# Exploring a nanobody's interface with a clostridial thioredoxin-like protein

The surface this nanobody covers is a patchwork of short helices and loops, where greasy methionine, isoleucine and leucine side chains lie beside lysines and polar amides. It belongs to our target, a thioredoxin-like fold domain-containing protein from Clostridia.

Target sequence: MAVDVVVFGTTAPSSGCGCCSTACCDPRQSMEKEAGGLKGSLVERFGEGVRFRYVDIMSKEMKDYPEIQKILNRVHLPLTVINGKPSFHGGLSVEKIAGAVSELLK

Starting nanobody: QVKLEESGGGLVQAGGSLRLSCAASGRTDSLSVVGWFRQTPGKERELVAAIWFETGGTHYADSVKGRFTISRDNAKSTVYLQMNSLKPEDTAVYYCAAFDDEEDVLYWGPGTQVTVSS

In silico complex, binder last:
């Protein structure tokens, strides 16, 4: 059974570049970019054993997570939720998250 | 369409308080979450606080937790940010943002300047 990893964070639009063209800037939020690196590492280690999703807390997807909505005032972003259980917050440690995924796959 | 308009910004001395308002007009019945963001020159816009309408759940950035309170007036389609114990580092343009579930769009207000002098 695949382990479900969901990272909650922000995807604020980058307006710090004065350019109006997407060719001028990469507007990626640093939290979302870090989550992309985590996804790559987890897929490399576990392949189909892991499913990964990044959820912007200002998005429609939050409607599927009312339990997360209720706890967000007590945690730091980014929040990592593994198989529906809030597991890590305030950063993205590939080693801690991969360790938790590995334990669940046993 | 939804239109957002912030008000309540201004100049305040450190230790003081301000209350920002975000008034939503137009088709507001499908808004699900409202957030306050802030941006200083040369930095990325950061989320300050958010409130989910269905659950009443809230979120605060670490730098403002305990000092700022987000709240909602359902009757007026207005969301507030009460800012207490203001510090010079709270100086920024504050933006209101609202997500519309039916249109799948995040609406932004034009922003309001908050300046905290020491």
């Amino acid at each position: 059974m695949a382990v479900d990893v969901v990272v909650f964070g922000t995807t604020a639009p980058s307006s710090g570049c004065g350019c109006c063209s997407t060719a001028c800037c990469d507007p990626r939020q640093s939290m979302e970019k870090e989550a992309g690196g985590l996804k790559g590492s987890l897929v490399e280690r576990f392949g189909e054993g892991v499913r990964f999703r990044y959820v912007d807390i200002m998005s429609k997807e939050m409607k599927d997570y009312p339990e997360i909505q209720k706890i967000l005032n007590r945690v730091h972003l980014p929040l990592t939720v593994i198989n529906g259980k809030p597991s890590f917050h305030g950063g993205l440690s590939v080693e801690k998250i991969a360790g938790a995924v590995s334990e669940l796959l046993k | 369409q939804v239109k957002l308009e912030e008000s309540g910004g201004g100049l305040v001395q450190a230790g003081g308080s301000l209350r920002l308002s975000c008034a939503a007009s137009g088709r507001t019945d499908s808004l699900s979450v409202v957030g306050w963001f802030r941006q200083t020159p040369g930095k990325e816009r950061e989320l300050v606080a958010a409130i989910w309408f269905e659950t009443g759940g809230t979120h605060y950035a670490d730098s403002v937790k305990g000092r700022f309170t987000i709240s909602r007036d359902n009757a007026k389609s207005t969301v507030y940010l009460q800012m207490n114990s203001l510090k010079p580092e709270d100086t920024a343009v504050y933006y209101c943002a609202a997500f519309d579930d039916e249109e799948d769009v995040l609406y932004w207000g034009p922003g309001t300047q908050v300046t905290v002098s020491s």

Residues are numbered sequentially along each chain, without an antibody numbering scheme. All structures and outcomes here come from computation, not measurement, and real binding may differ.

Each step makes one replacement in the nanobody and compares the result with the current lead, the best design so far. We begin with the starting sequence in that role.

## Step 1: Ala97→Leu

Is it true that Ala97→Leu would leave binding to the target unaffected?

Prediction: No, binding drops sharply.

Ala97, at the base of the binder's CDR3 loop, only grazes target Met58. With leucine, the model cannot place the nanobody with confidence. The larger side chain may crowd this spot, though there is no reliable structure to confirm it. Alanine stays.

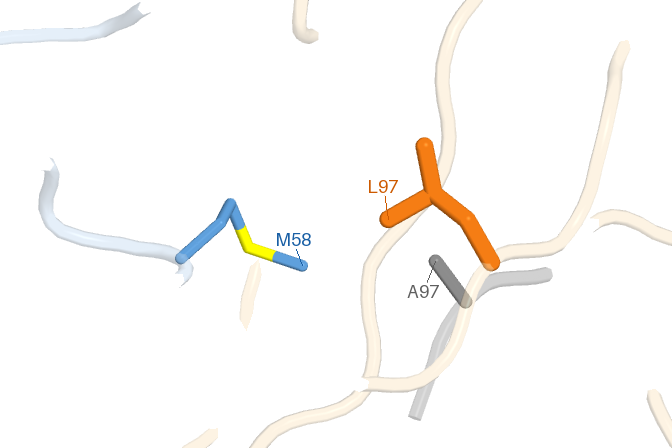
Ala97→Leu beside target Met58, with the old side chain in gray, the new one in orange and the target's residues in blue. The close-ups each come from a single predicted structure, whose polar contacts are dashed; the text follows the consensus of the predictions, so the two can differ.

## Step 2: Asp104→Trp

Would the Asp104→Trp variant bind better or worse than the current lead?

Prediction: Worse.

Asp104 in CDR3 makes glancing contact with target Lys60. Tryptophan trades a small, negative side chain for a bulky, neutral ring, and no dependable binding arrangement emerges. Either the lost attraction to lysine or the added bulk could be responsible. The lead keeps Asp104.

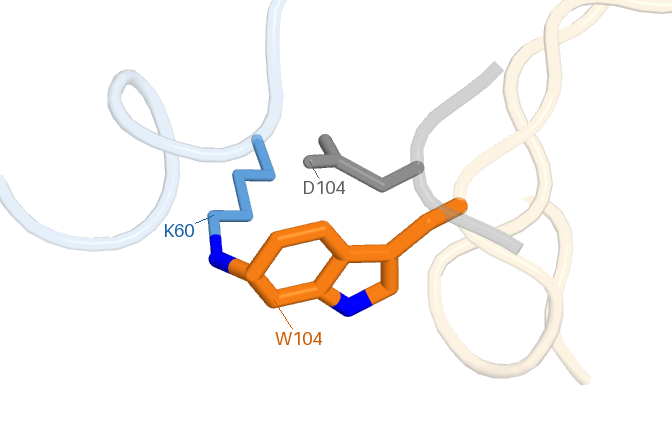
Asp104→Trp, shown with target Lys60.

## Step 3: Asp101→Gly

Does Asp101→Gly impair binding to the target?

Prediction: Yes, binding is impaired.

Asp101 in CDR3 rests against target Lys63 and forms a salt bridge with it, a pairing of opposite charges. Glycine removes that side chain and allows more backbone motion, and the modelled complex becomes uncertain. This design may depend on the bridge or on a steadier loop, so the replacement is dropped.

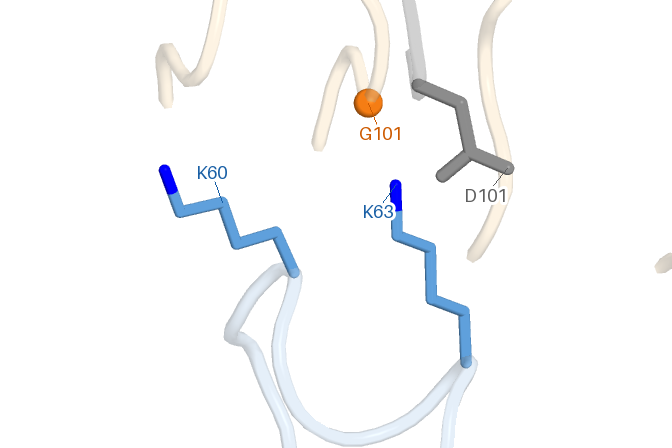
Asp101→Gly, shown with target Lys60 and Lys63.

## Step 4: Val33→Pro

What is your verdict on Val33→Pro?

Prediction: Strongly favourable; binding goes up by a wide margin.

Valine and proline at this CDR1 position both press against target Met58. Elsewhere, binder Leu47 now reaches Met58 too, and binder Thr55 packs against target Gln69, while binder Phe99 leaves target Ser59. Proline's ring restricts the backbone while still offering a nonpolar surface, which may help the binder settle around the methionine. The Pro33 variant becomes the current lead.

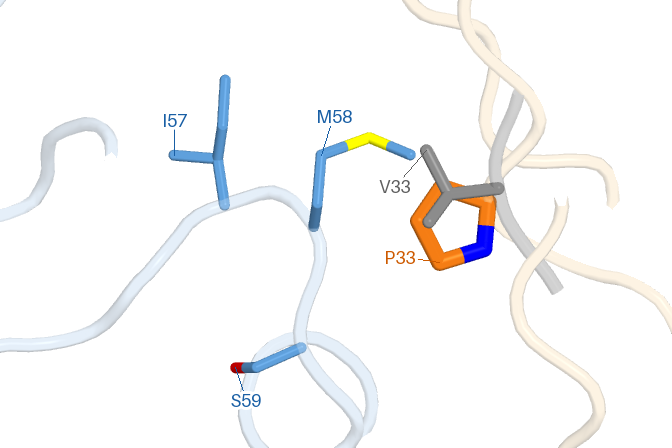
Val33→Pro, shown with target Ile57, Met58 and Ser59.

## Step 5: Pro33→Gly

Does Pro33→Gly retain, exceed or fall short of the current lead's binding?

Prediction: It falls far short.

Position 33 loses its hold on target Met58 and finds no lasting partner. Binder Phe99 returns to target Ser59, but binder Asp101 stops packing against target Lys63, and a salt bridge between binder Asp104 and target Lys60 disappears. Together, valine, proline and glycine suggest that this position benefits from both nonpolar contact and backbone restraint. Proline stays.

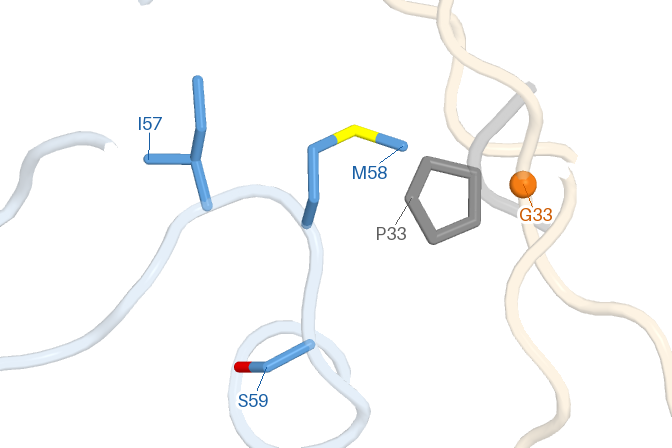
Pro33→Gly, shown with target Ile57, Met58 and Ser59.

## Step 6: Gly57→Ser

Would Gly57→Ser leave binding unchanged?

Prediction: No, binding falls steeply.

The binder's Gly57, in CDR2, just brushes target Gln69, and serine brushes both Gln69 and Lys70. The bigger changes lie elsewhere: binder Leu47, Trp52 and Thr55 lose their packing against target Met58, Met62 and Pro66, respectively. Even this small side chain seems to disturb how the loop sits. The lead is unchanged.

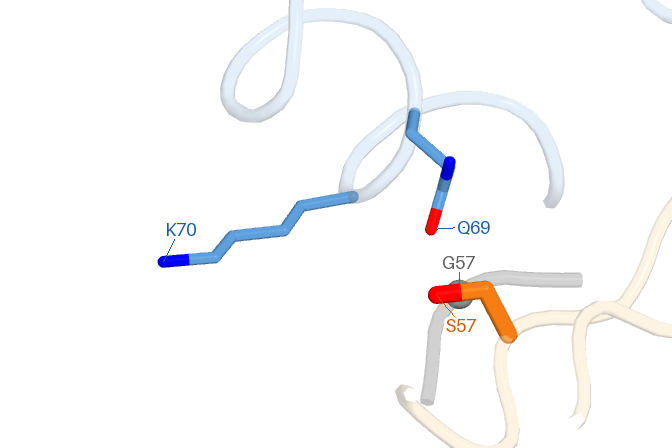
Gly57→Ser, shown with target Gln69 and Lys70.

## Step 7: Gly57→Tyr

Would Gly57→Tyr bind better or worse than the current lead?

Prediction: Much worse.

Unlike glycine, tyrosine lies firmly against target Gln69 and Lys70. Binder Glu44 also gains packing and a hydrogen bond at target Ser30, and binder Leu106 meets target Met58. Yet the same contacts that serine disrupts are lost again, and the new ones apparently cannot compensate. Glycine remains.

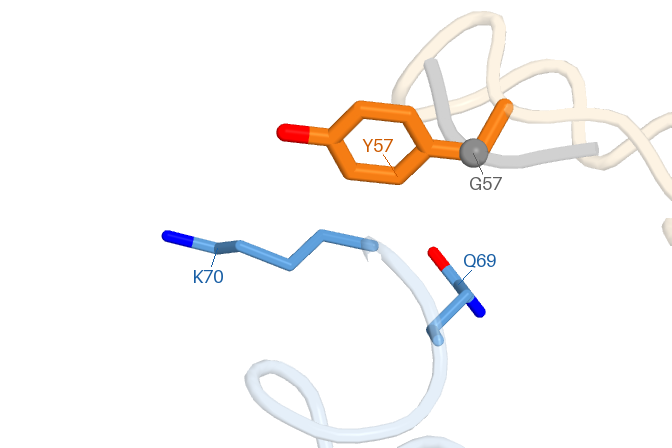
Gly57→Tyr, shown with target Gln69 and Lys70.

## Step 8: Thr55→Trp

Does Thr55→Trp weaken binding?

Prediction: Yes, binding is weaker.

Thr55 in CDR2 nestles against target Pro66, Gln69 and Lys70, with a hydrogen bond to Gln69. Tryptophan keeps only the packing and hydrogen bond at Gln69, and the nanobody shifts. Binder Glu44 picks up target Gln29 and Ser30, but binder Leu47 leaves target Met58, and binder Trp52 leaves target Met62 and Gln69. The ring is probably too large for threonine's niche, and it is not kept.

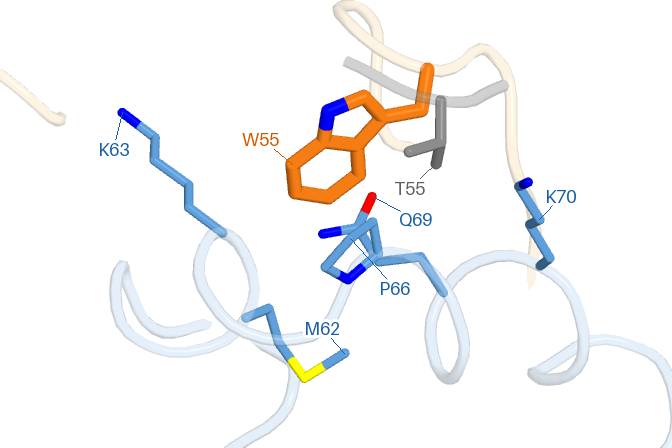
Thr55→Trp, shown with target Met62, Lys63, Pro66, Gln69 and Lys70.

## Step 9: Phe99→Arg

How would you judge Phe99→Arg?

Prediction: Favourable; binding goes up.

Phe99 in CDR3 leans on target Lys60. Arginine preserves that contact, adds packing against target Ser59 and forms a hydrogen bond to the backbone of target Met58. Binder Asp104 loses its salt bridge to Lys60, though it still touches that residue.

A positive charge beside lysine looks unpromising, but arginine's long stem can pack while its tip donates a hydrogen bond, which phenylalanine cannot do. That combination plausibly outweighs the lost bridge. The current lead now carries Pro33 and Arg99.

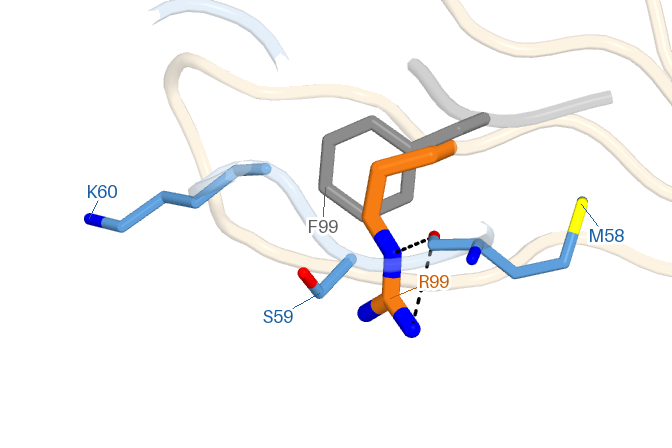
Phe99→Arg, shown with target Met58, Ser59 and Lys60.

## Step 10: Thr58→Tyr

Does Thr58→Tyr match, surpass or trail the current lead in binding?

Prediction: It roughly matches it.

The binder's Thr58, in CDR2, forms a backbone-to-backbone hydrogen bond with target Asn73. Tyrosine keeps it and adds packing and another hydrogen bond to Asn73. Binder Glu44 and Glu54 also meet target Ala12 and Gln69, respectively. The contacts do not explain why these additions bring no predicted gain. Threonine stays.

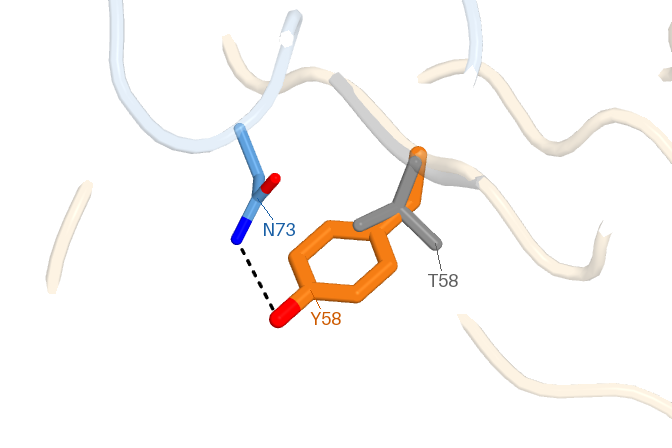
Thr58→Tyr, shown with target Asn73.

## Step 11: Gly57→Val

Is it true that Gly57→Val would make no difference to binding?

Prediction: No, binding drops a long way.

Valine turns glycine's light touch on target Gln69 into real packing. As with serine and tyrosine, however, binder Leu47, Trp52 and Thr55 come away from target Met58, Met62 and Pro66. Since polar, aromatic and branched side chains do similar damage, having any side chain may be the problem. Gly57 is retained.

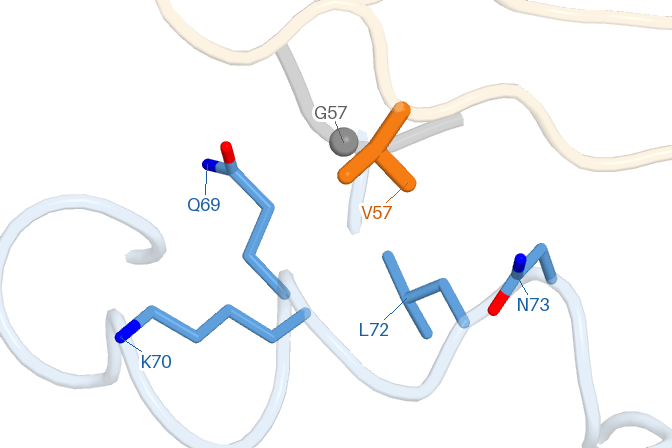
Gly57→Val, shown with target Gln69, Lys70, Leu72 and Asn73.

## Step 12: Thr58→Ser

Would Thr58→Ser bind better or worse than the current lead?

Prediction: Neither; about the same.

Serine lacks threonine's methyl group but makes the same backbone hydrogen bond with target Asn73. Threonine, tyrosine and serine all share that bond and fare alike, suggesting that this position contributes mainly through its backbone. With nothing gained, the lead keeps Thr58.

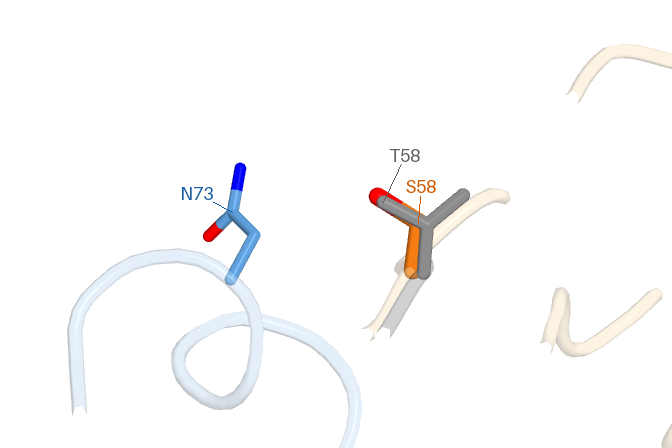
Thr58→Ser, shown with target Asn73.

## Step 13: Trp52→Leu

Does Trp52→Leu impair binding?

Prediction: Yes, severely.

The broad ring of Trp52 in CDR2 spans target Ile57, Met62, Gln69 and Leu72. Leucine reaches only Leu72. Binder Leu47 also loses target Met58, and binder Thr55 loses target Pro66 and its hydrogen bond to Gln69, while binder Glu44 gains a bond to the backbone of target Ser30. Being hydrophobic is apparently not enough, as this patch seems to need tryptophan's breadth. Trp52 stays.

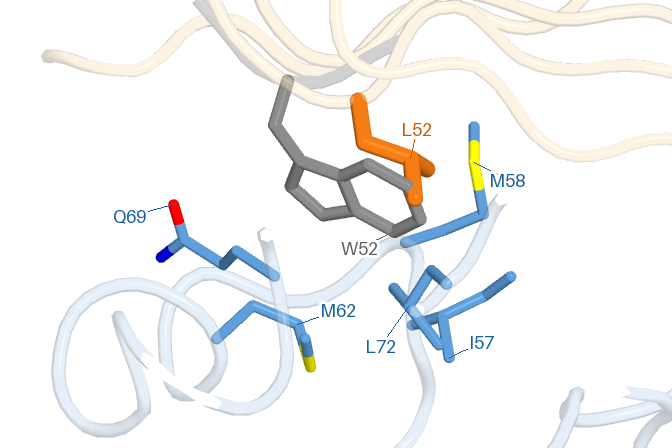
Trp52→Leu, shown with target Ile57, Met58, Met62, Gln69 and Leu72.

## Step 14: Gly57→Gln

What verdict would you give Gly57→Gln?

Prediction: Strongly unfavourable; binding goes far down.

Glycine grazes target Gln69, and glutamine, for all its length, only skims Gln69 and Lys70. The nanobody changes position, with binder Leu47 losing target Ile57 and Met58, and binder Trp52 losing target Met62. A flexible side chain thus offers no escape. Glycine, which is kept, may permit a close approach or a backbone shape that other residues cannot.

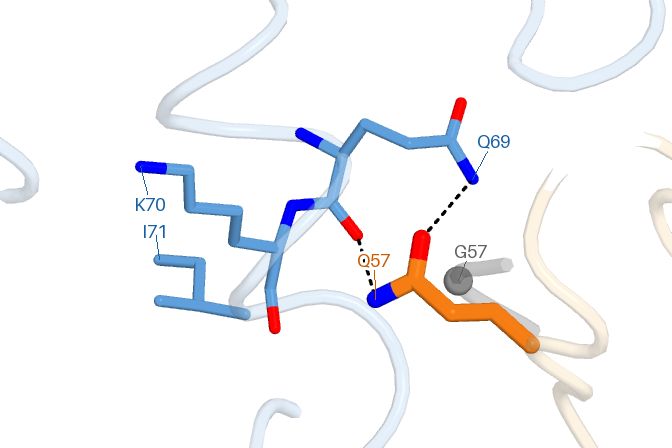
Gly57→Gln, shown with target Gln69, Lys70 and Ile71.

## Step 15: Ala50→Ser

Does Ala50→Ser retain, exceed or fall short of the current lead's binding?

Prediction: It retains about the same binding.

Ala50 in CDR2 sits at the fringe of target Met58, and serine lightly touches both Ile57 and Met58 of the target. Binder His59 loses its hydrogen bond to the backbone of target Leu72, with no evident predicted cost. There seems to be room for a hydroxyl but no reward for it, so alanine remains.

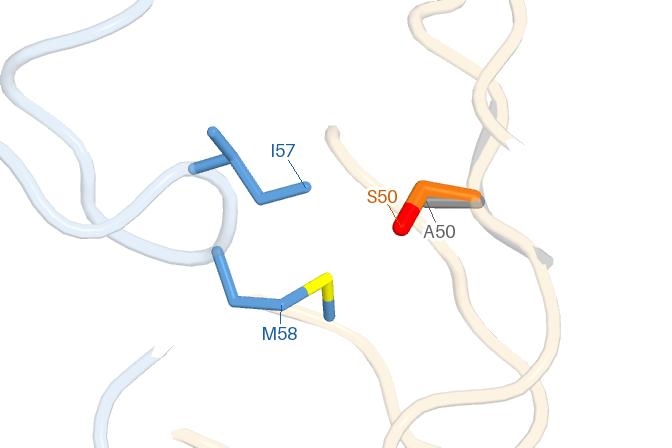
Ala50→Ser, shown with target Ile57 and Met58.

## Step 16: Asp101→Gly

Would Asp101→Gly, now made alongside Pro33 and Arg99, leave binding unaffected?

Prediction: Yes, essentially unaffected.

The packing and salt bridge with target Lys63 vanish, and glycine only grazes target Lys60. Binder Trp52 gains a hydrogen bond to the backbone of target Ile57. The same replacement lowers predicted binding in step 3, so context matters. The improved interface may rely less on this bridge, though we cannot tell whether Pro33, Arg99 or both make the difference. The lead keeps Asp101.

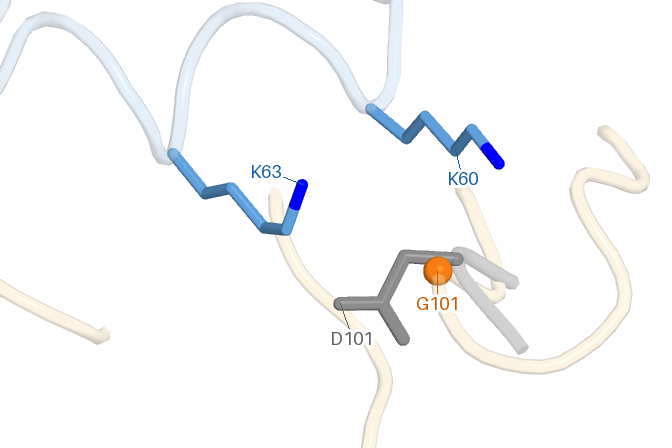
Asp101→Gly, shown with target Lys60 and Lys63.

## Step 17: His59→Pro

Would His59→Pro bind better or worse than the current lead?

Prediction: Far worse.

His59 in CDR2 fits against target Ile57, Leu72 and Leu77 and hydrogen-bonds to the backbone of Leu72. Proline keeps only the Leu72 packing. The neighbouring backbone bond between binder Thr58 and target Asn73 breaks, and binder Leu47 and Arg99 lose target Met58 and Ser59, respectively. Proline probably both covers too little surface and distorts this stretch of backbone. Histidine stays.

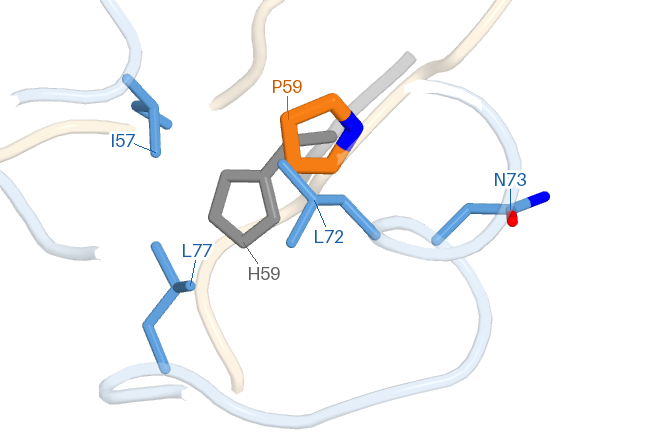
His59→Pro, shown with target Ile57, Leu72, Asn73 and Leu77.

## The final design: Val33→Pro/Phe99→Arg

The best design overall is the lead from step 9. It has a confidently modelled interface and is predicted to bind far better than the starting nanobody.

Final sequence: QVKLEESGGGLVQAGGSLRLSCAASGRTDSLSPVGWFRQTPGKERELVAAIWFETGGTHYADSVKGRFTISRDNAKSTVYLQMNSLKPEDTAVYYCAARDDEEDVLYWGPGTQVTVSS

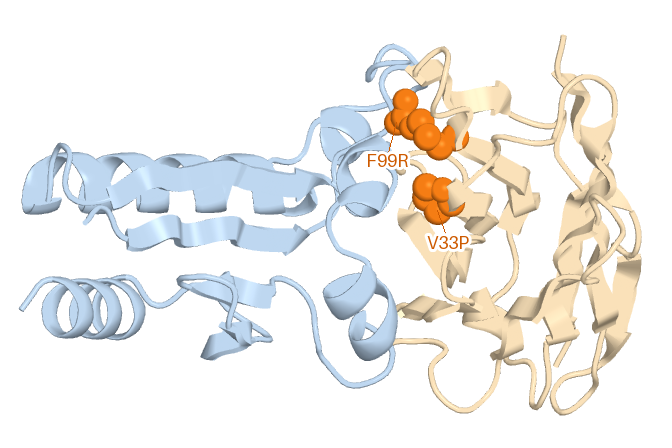
The whole final complex, with the target in pale blue, the binder in pale orange and the Val33→Pro/Phe99→Arg side chains as orange spheres.

## What this target wants from a binder

The predictions favor nonpolar packing around target Met58, supplied by binder Pro33, Phe37 and Leu47, with a rigid proline preferred at position 33. They also favor a broad aromatic at binder position 52 to span target Ile57, Met62, Gln69 and Leu72, and a histidine at 59 to cover target Ile57, Leu72 and Leu77.

Around that core, the model prefers a compact hydrogen-bonding threonine at binder position 55, glycine at 57, and an arginine at 99 that reaches the target's backbone. Small residues suit binder positions 50 and 97, and aspartate at 104 suits the neighbourhood of target Lys60. Binder position 58 tolerates different side chains while its backbone pairs with target Asn73, and the Asp101 salt bridge appears dispensable in the final design.

The predictions argue against adding a side chain at binder position 57, adding bulk at 55, 97 or 104, shrinking Trp52, or placing glycine at 33 or proline at 59. Above all, they favor preserving the fit against target Met58 and Met62 over collecting extra contacts at the edges.